The target is a tetracycline repressor-like C-terminal domain-containing protein from an unclassified Corynebacterium. Its binding site is mostly helical, with a hydrophobic surface bordered by lysine and arginine side chains.

The target sequence, possibly one domain of the protein: MTSGFSADYSALDSAAPPTSTPALVMHYFKSKAGLFDAAVETLLTVPATIGRSTDLRDMLLTYFHNWEDPYTGPRLRAIVRAGIGSEFAAERLRDYFSANFLDAIKQTSILQERFSPEQIALFPVMGSMLLGVAITRYLMEYSATAEASTEELVDNLLPLAEALLCQAPDAPA

The starting design, a 72-residue minibinder: PPSAASSSAEADNVALFADILQALIRELRKQGGEVTEEDMEMIKEMARELFGDFDVDVPEDVVEEILRRLRQ

A model of the two together, with the target as the first chain:
């Protein structure tokens, strides 16, 4: 029990349907944490867009294009700000990414055909590196990362991502 | 009333808050209920409590404008 969630909502799972709007909504979401997870899941397109990437460069481009999209960009910025400023949001985002990254690997045949399991295990580290760049580029608007074109930025990052993955065995030819 | 959400961070928060409110309303409608004025007030309060957990403040006039648009 790490949130404002309480035993009141646990009792609702075993009782007659609630009769008021707040209790009814909490009943179906089971907690504030469940509502947050549902909103984040519908807002983030990470598994779908990354899963269609054809190679590492395309994966990096797709990552930054998600931040630049007029719909997903504002939401990504808001979610990341929340995760930095709030332990509640940080815990929920940590759990969300851990669960959905594994599901994306299992569901994404192109990634499994292009990368070894050992390389895919390094993707969370690569994602953490990219998030640092995204924060400086899109949230802080730091000139060192914000003024480059997305293609130039990705071309500068690609050798680093490749070096990271070289620490693990390559996929079979 | 004019929007106070002119900063980049505030506009981003408004977008996320609107999506949360829309998710709440969509879920309520799936259950076959009509969304009354009382329901809208309760949904607004729940979303504000969630944003309070994020330490994010969304101006009340912005919340009202979002709810007005979602009813249409």

All structures and outcomes here are computed predictions, untested by experiment.

The binder initially meets the target with two helices. Each design adds mutations to the best binder so far, the incumbent. Mutations are always in the binder, and target residues are identified as such.

## Design 1: Gly32 and Glu37

Neither Gly32 in helix 1 nor Glu37 in helix 2 has a steady target contact. What does Gly32→Tyr + Glu37→Asp do to predicted affinity?

It leaves it about unchanged, so the starting design stays. Tyr32 reaches target Leu24 while Asp37 remains unengaged: an added contact need not bring a gain.

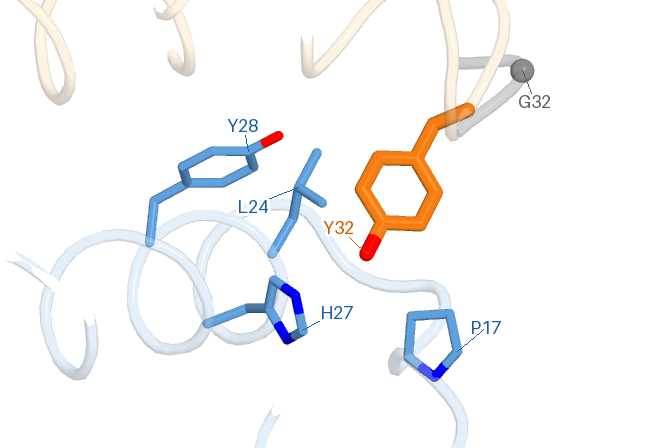
Gly32→Tyr near target Leu24 and Tyr28, with the old binder laid onto the new pose (old side chain gray, new orange, target residues blue). The close-ups each come from a single predicted structure, whose polar contacts are dashed; the discussion ignores those that don't recur across predictions.

## Design 2: Ala9 and Leu50

Ala9 in helix 1 touches target Arg81, and Leu50 in helix 2 nestles against target Lys32, Leu35 and Phe88. How does Ala9→Val + Leu50→Gln compare with the incumbent?

Its predicted affinity falls short, and no reliable bound structure emerges. Putting a polar amide among largely hydrophobic neighbors is a plausible cause, though valine may contribute.

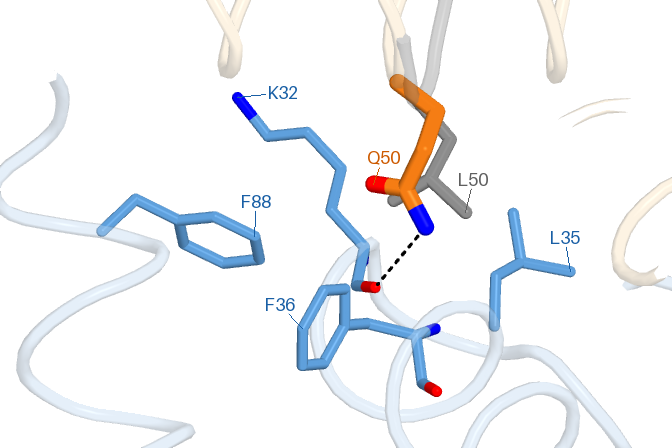
Leu50→Gln among target Lys32, Leu35, Phe36 and Phe88.

## Design 3: Glu27 and Gln31

In helix 1, Glu27 rests on target Phe29, and Gln31 on target Leu24 and Tyr28. Would we expect Glu27→Ile + Gln31→Trp to bind less well?

No, comparable binding is expected, and the incumbent stays. Ile27 still meets target Phe29. Trp31 packs against and hydrogen-bonds to target Tyr28 but leaves target Leu24, perhaps an even trade.

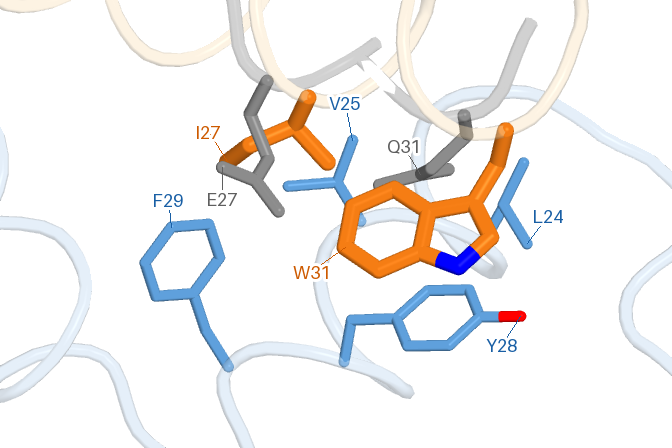
Glu27→Ile + Gln31→Trp beside target Leu24, Tyr28 and Phe29.

## Design 4: Leu16 and Leu24

Along helix 1, Leu16 contacts target Ala78 and Ile79, and Leu24 contacts target Phe29 and Leu35. What does Leu16→Lys + Leu24→Met do to predicted affinity?

It lowers it, leaving the binder's placement uncertain. Burying lysine's charge against nonpolar residues is probably costly, although methionine's effect cannot be separated out.

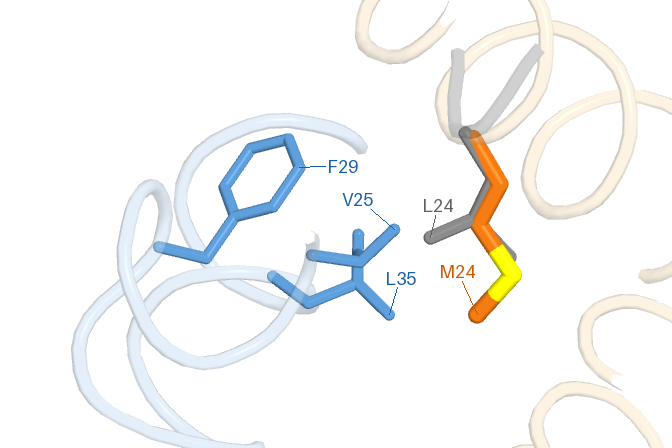
Leu24→Met near target Val25, Phe29 and Leu35, with the variant laid onto the earlier pose.

## Design 5: Ile20, Gly32, Met42 and Phe54

In helix 1, Ile20 touches target Ala39 and Gly32 has no steady partner. In helix 2, Met42 meets target Pro22, and Phe54 sits among target Phe36, Ala82, Phe88 and Ala89. How does Ile20→Val + Gly32→Tyr + Met42→Arg + Phe54→Leu compare?

It is predicted to outperform the incumbent, and all four mutations carry forward. Val20 adds target Leu35, Tyr32 packs against and hydrogen-bonds to target Tyr28, and Arg42 adds target Thr21. Leu54 loses target Ala82 but keeps its other neighbors. Smaller hydrophobic side chains may let the helices settle better, but no single mutation can take the credit.

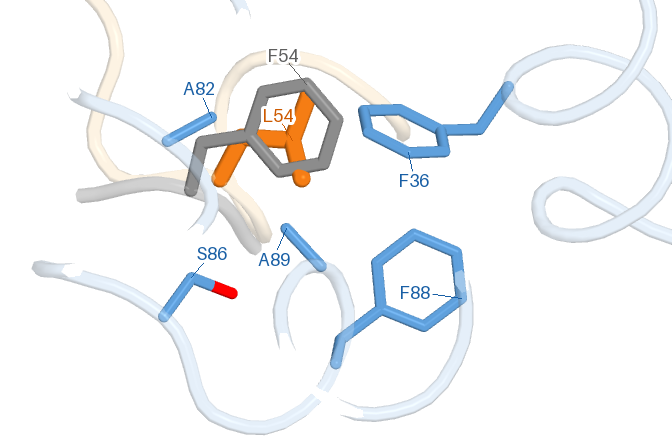
Phe54→Leu among target Phe36, Ala82, Phe88 and Ala89.

## Design 6: Asn13 and Asp39

Asn13 in helix 1 grazes target Ala78, while Asp39 in helix 2 touches and hydrogen-bonds to target Thr21. Should we anticipate weaker binding from Asn13→Gly + Asp39→Ser?

Yes, weaker binding is predicted, with no dependable pose. Flexible glycine may destabilize the helix, and serine may be too short to preserve the hydrogen bond.

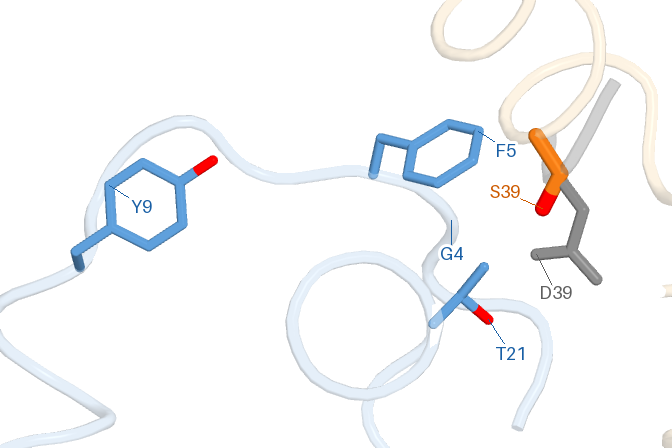
Asp39→Ser near target Phe5, Tyr9 and Thr21.

## Design 7: Asp19 and Asp39

Asp19 in helix 1 hydrogen-bonds to target Tyr71 and forms a salt bridge with target Arg75; Asp39 holds target Thr21. What does Asp19→Glu + Asp39→Tyr do to modelled affinity?

It reduces it, and the complex becomes uncertain. Glutamate keeps the charge, but its extra length could misalign these polar contacts. Tyrosine could also disrupt the bond to target Thr21.

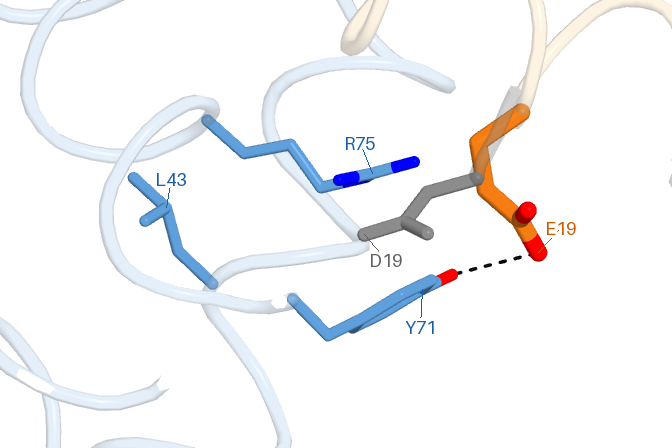
Asp19→Glu beside target Leu43, Tyr71 and Arg75.

## Design 8: Ala9 and Ala15

These helix 1 alanines lie against target Arg81 and Arg75, respectively. How does Ala9→Glu + Ala15→Gln measure up to the incumbent?

It trails in predicted affinity and cannot be placed confidently. Glutamate near arginine looks attractive, but one or both positions may lack room for a larger side chain.

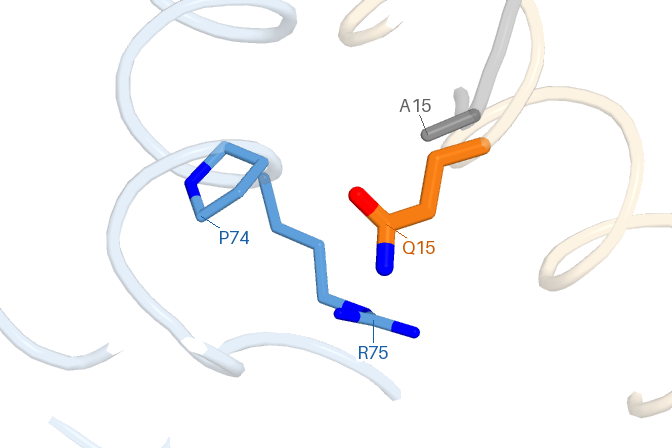
Ala15→Gln next to target Pro74 and Arg75.

## Design 9: Leu16 and Gln31

Leu16 sits against target Ala78 and Ile79, and Gln31 against target Tyr28. Would we expect Leu16→Phe + Gln31→Pro to weaken binding?

Yes, that is the prediction, and no convincing pose is found. The phenyl ring may crowd its neighbors, while proline, lacking a backbone amide hydrogen, may distort helix 1.

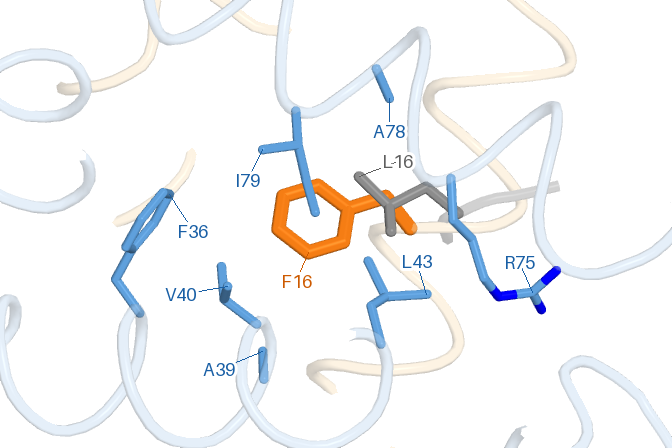
Leu16→Phe among target Phe36, Leu43, Ala78 and Ile79.

## Design 10: Leu16 and Asp39

The incumbent still has Leu16 on target Ala78 and Ile79, and Asp39 bonded to target Thr21. What does Leu16→Ile + Asp39→Ser do to computed affinity?

It lowers it, with no trustworthy arrangement to inspect. Isoleucine branches closer to the backbone and may fit less well, but Asp39→Ser also featured in design 6 and could explain the loss itself.

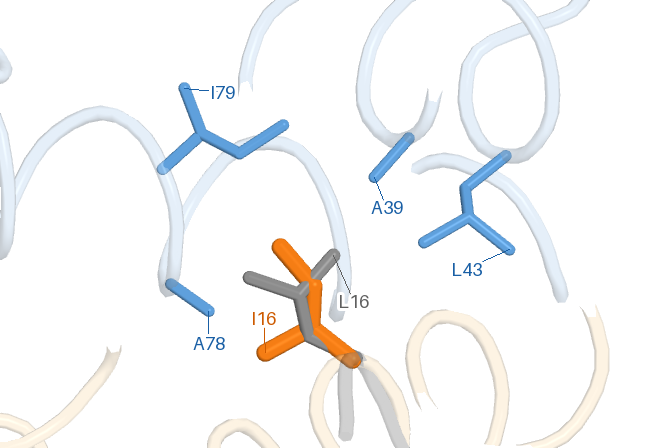
Leu16→Ile near target Ala39, Leu43, Ala78 and Ile79.

## Design 11: Another pairing at 16 and 39

Starting from those same hydrophobic and hydrogen-bonding contacts, how does Leu16→Tyr + Asp39→Thr compare with the incumbent?

It falls short in predicted binding, and its position is unresolved. Tyrosine may bring too much bulk and polarity to a nonpolar spot, and threonine may not reproduce aspartate's hydrogen bond.

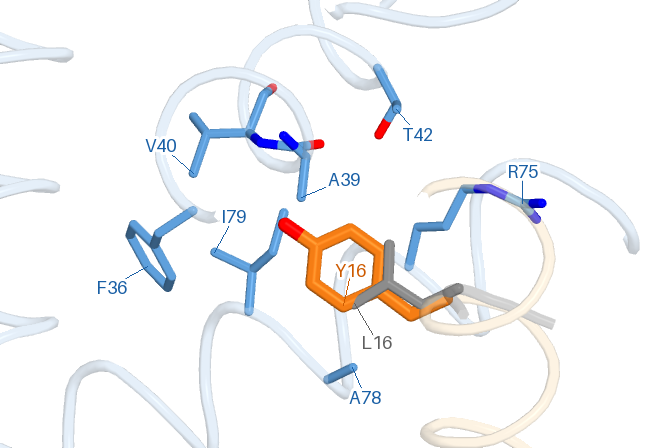
Leu16→Tyr among target Phe36, Ala39, Ala78 and Ile79.

## Design 12: Asp55 and Val56

Both residues lie in the loop after helix 2, without steady target contacts. Should we anticipate weaker binding from Asp55→Asn + Val56→Leu?

No, far better binding is predicted, and this becomes the incumbent. Leu56 reaches target Ala78 and Ala82, while Asn55 brushes target Gly85 and Ser86. The longer leucine plausibly covers nonpolar surface that valine misses, though removing aspartate's charge may also help.

The binder shifts too. Its Asp53 gains contact with target Phe88 and its Leu54 with target Ala82, while its Asp12, Arg42 and Met46 lose target Ala78, Thr21 and Met26, respectively.

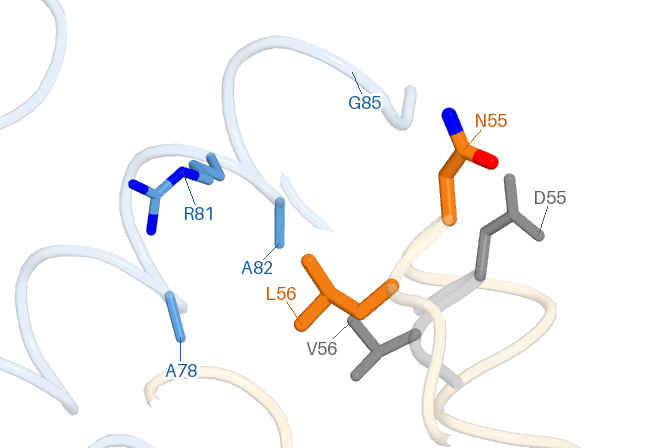
Asp55→Asn + Val56→Leu beside target Ala78, Arg81, Ala82 and Gly85.

## Design 13: Leu24 and Leu56

Leu24 rests on target Phe29 and Leu35, and Leu56 on target Ala78 and Ala82. What does Leu24→Met + Leu56→Val do to predicted affinity?

It lowers it. Met24 keeps the same partners, but Val56 has no steady contact, and the shifted binder's new packing against target Arg75, Val25 and Pro22 apparently does not compensate. This supports a role for leucine's reach at 56, without clearing methionine.

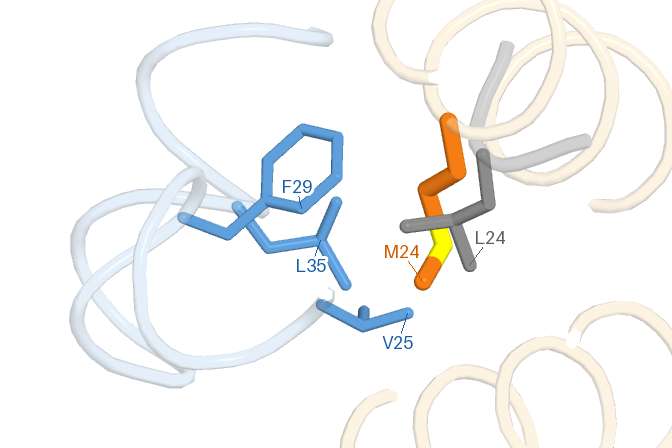
Leu24→Met beside target Val25, Phe29 and Leu35.

## Design 14: Gln31, Arg42, Met46 and Leu56

Gln31 and Arg42 now lack steady partners, Met46 in helix 2 grazes target Phe29 and Leu35, and Leu56 covers target Ala78 and Ala82. How does Gln31→Thr + Arg42→Tyr + Met46→Leu + Leu56→Phe compare?

Its predicted affinity falls far below the incumbent's. In a shifted pose, Thr31 stays unengaged, Tyr42 meets target Met26, Leu46 meets target Leu35, and Phe56 retains both target alanines. These contacts do not explain so large a loss.

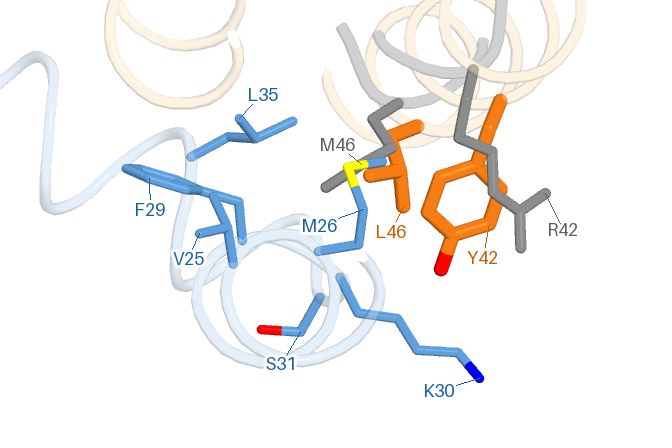
Arg42→Tyr + Met46→Leu near target Met26, Phe29 and Leu35.

## Design 15: Ser8 and Ala23

In helix 1, Ser8 only skims target Arg77, and Ala23 has no steady contact. Would we expect Ser8→Lys + Ala23→Ile to bind less well?

No, better binding is expected, and both mutations are kept. Ile23 packs against target Ala39 and Thr42. Lys8 forms a salt bridge with target Glu141, though it sits near the like charge of target Arg77. As the pose shifts, binder Leu28 gains target Val25, binder Arg42 gains target Pro22, and binder Asp19 loses packing against target Arg75 while keeping the salt bridge. The added packing and charge pairing probably outweigh any repulsion.

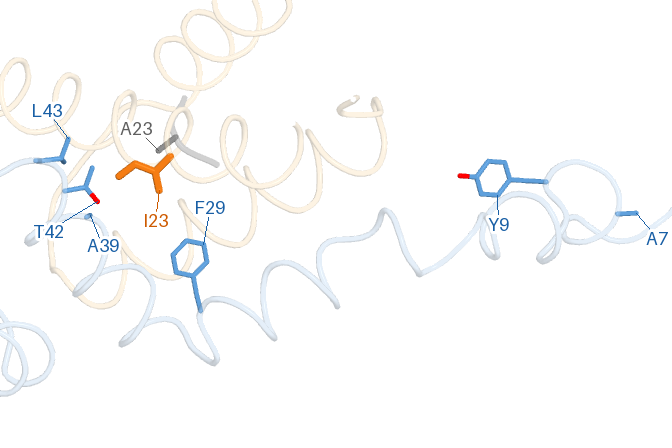
Ala23→Ile among target Phe29, Ala39, Thr42 and Leu43.

## Design 16: Gln31 and Glu49

Gln31 lightly touches target Tyr28, and Glu49 in helix 2 lies against target Lys32. What does Gln31→Ala + Glu49→Asp do to predicted affinity?

It leaves it roughly the same, so the incumbent stays. Asp49 adds a salt bridge to target Lys32, but Ala31 has no steady partner and binder Tyr32 loses target Leu24. The changes may cancel out.

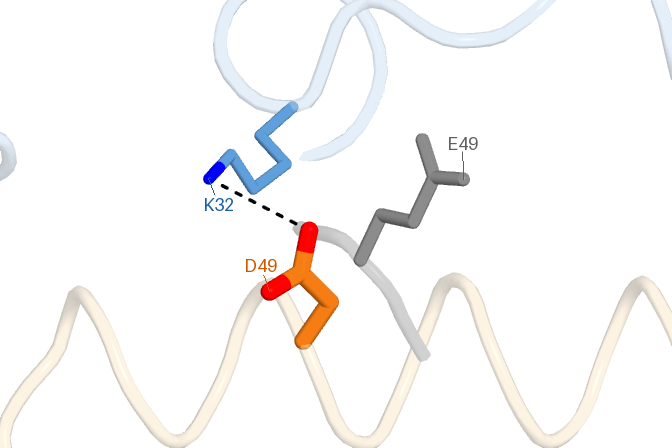
Glu49→Asp beside target Lys32.

## What this target wants

Design 15 is the best overall, with a confidently modelled interface and far better predicted binding than the start. It carries Ser8→Lys + Ile20→Val + Ala23→Ile + Gly32→Tyr + Met42→Arg + Phe54→Leu + Asp55→Asn + Val56→Leu.

Its sequence: PPSAASSKAEADNVALFADVLQILIRELRKQYGEVTEEDMERIKEMARELFGDLNLDVPEDVVEEILRRLRQ

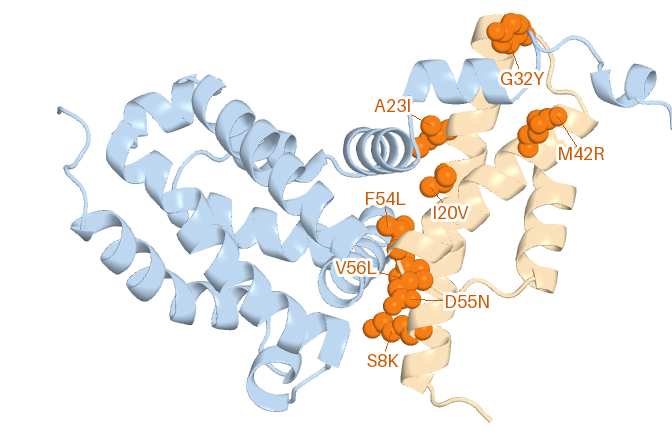
The final complex, with the target pale blue, the binder pale orange and side chains that differ from the start as orange spheres.

The predictions favor a binder face of medium-sized aliphatic side chains. On helix 1, Leu16 covers target Ala78 and Ile79, while Val20, Ile23 and Leu24 together meet target Phe29, Leu35, Ala39 and Thr42. On helix 2, Leu50 and Leu54 engage target Phe36 and Phe88. The largest predicted gain comes from the loop pair, where Leu56 covers target Ala78 and Ala82, and Asn55 ends up hydrogen-bonded to the backbone of target Gly85.

Around that core, the favored design pairs charges: binder Asp12 with target Arg77 and Arg81, Asp19 with target Arg75, Asp53 with target Lys32, and Lys8 with target Glu141. Binder positions 27, 31 and 49 appear to tolerate some variety.

The predictions argue against polar or charged residues in the core, glycine or proline at the helical positions tried, and enlarging binder Ala9 or Ala15. They also favor keeping binder Leu16, Asp19, Leu24, Leu56 and Asp39, even though Asp39 is not among the final contacts. Because every design changes several residues together, these preferences for individual positions remain inferences.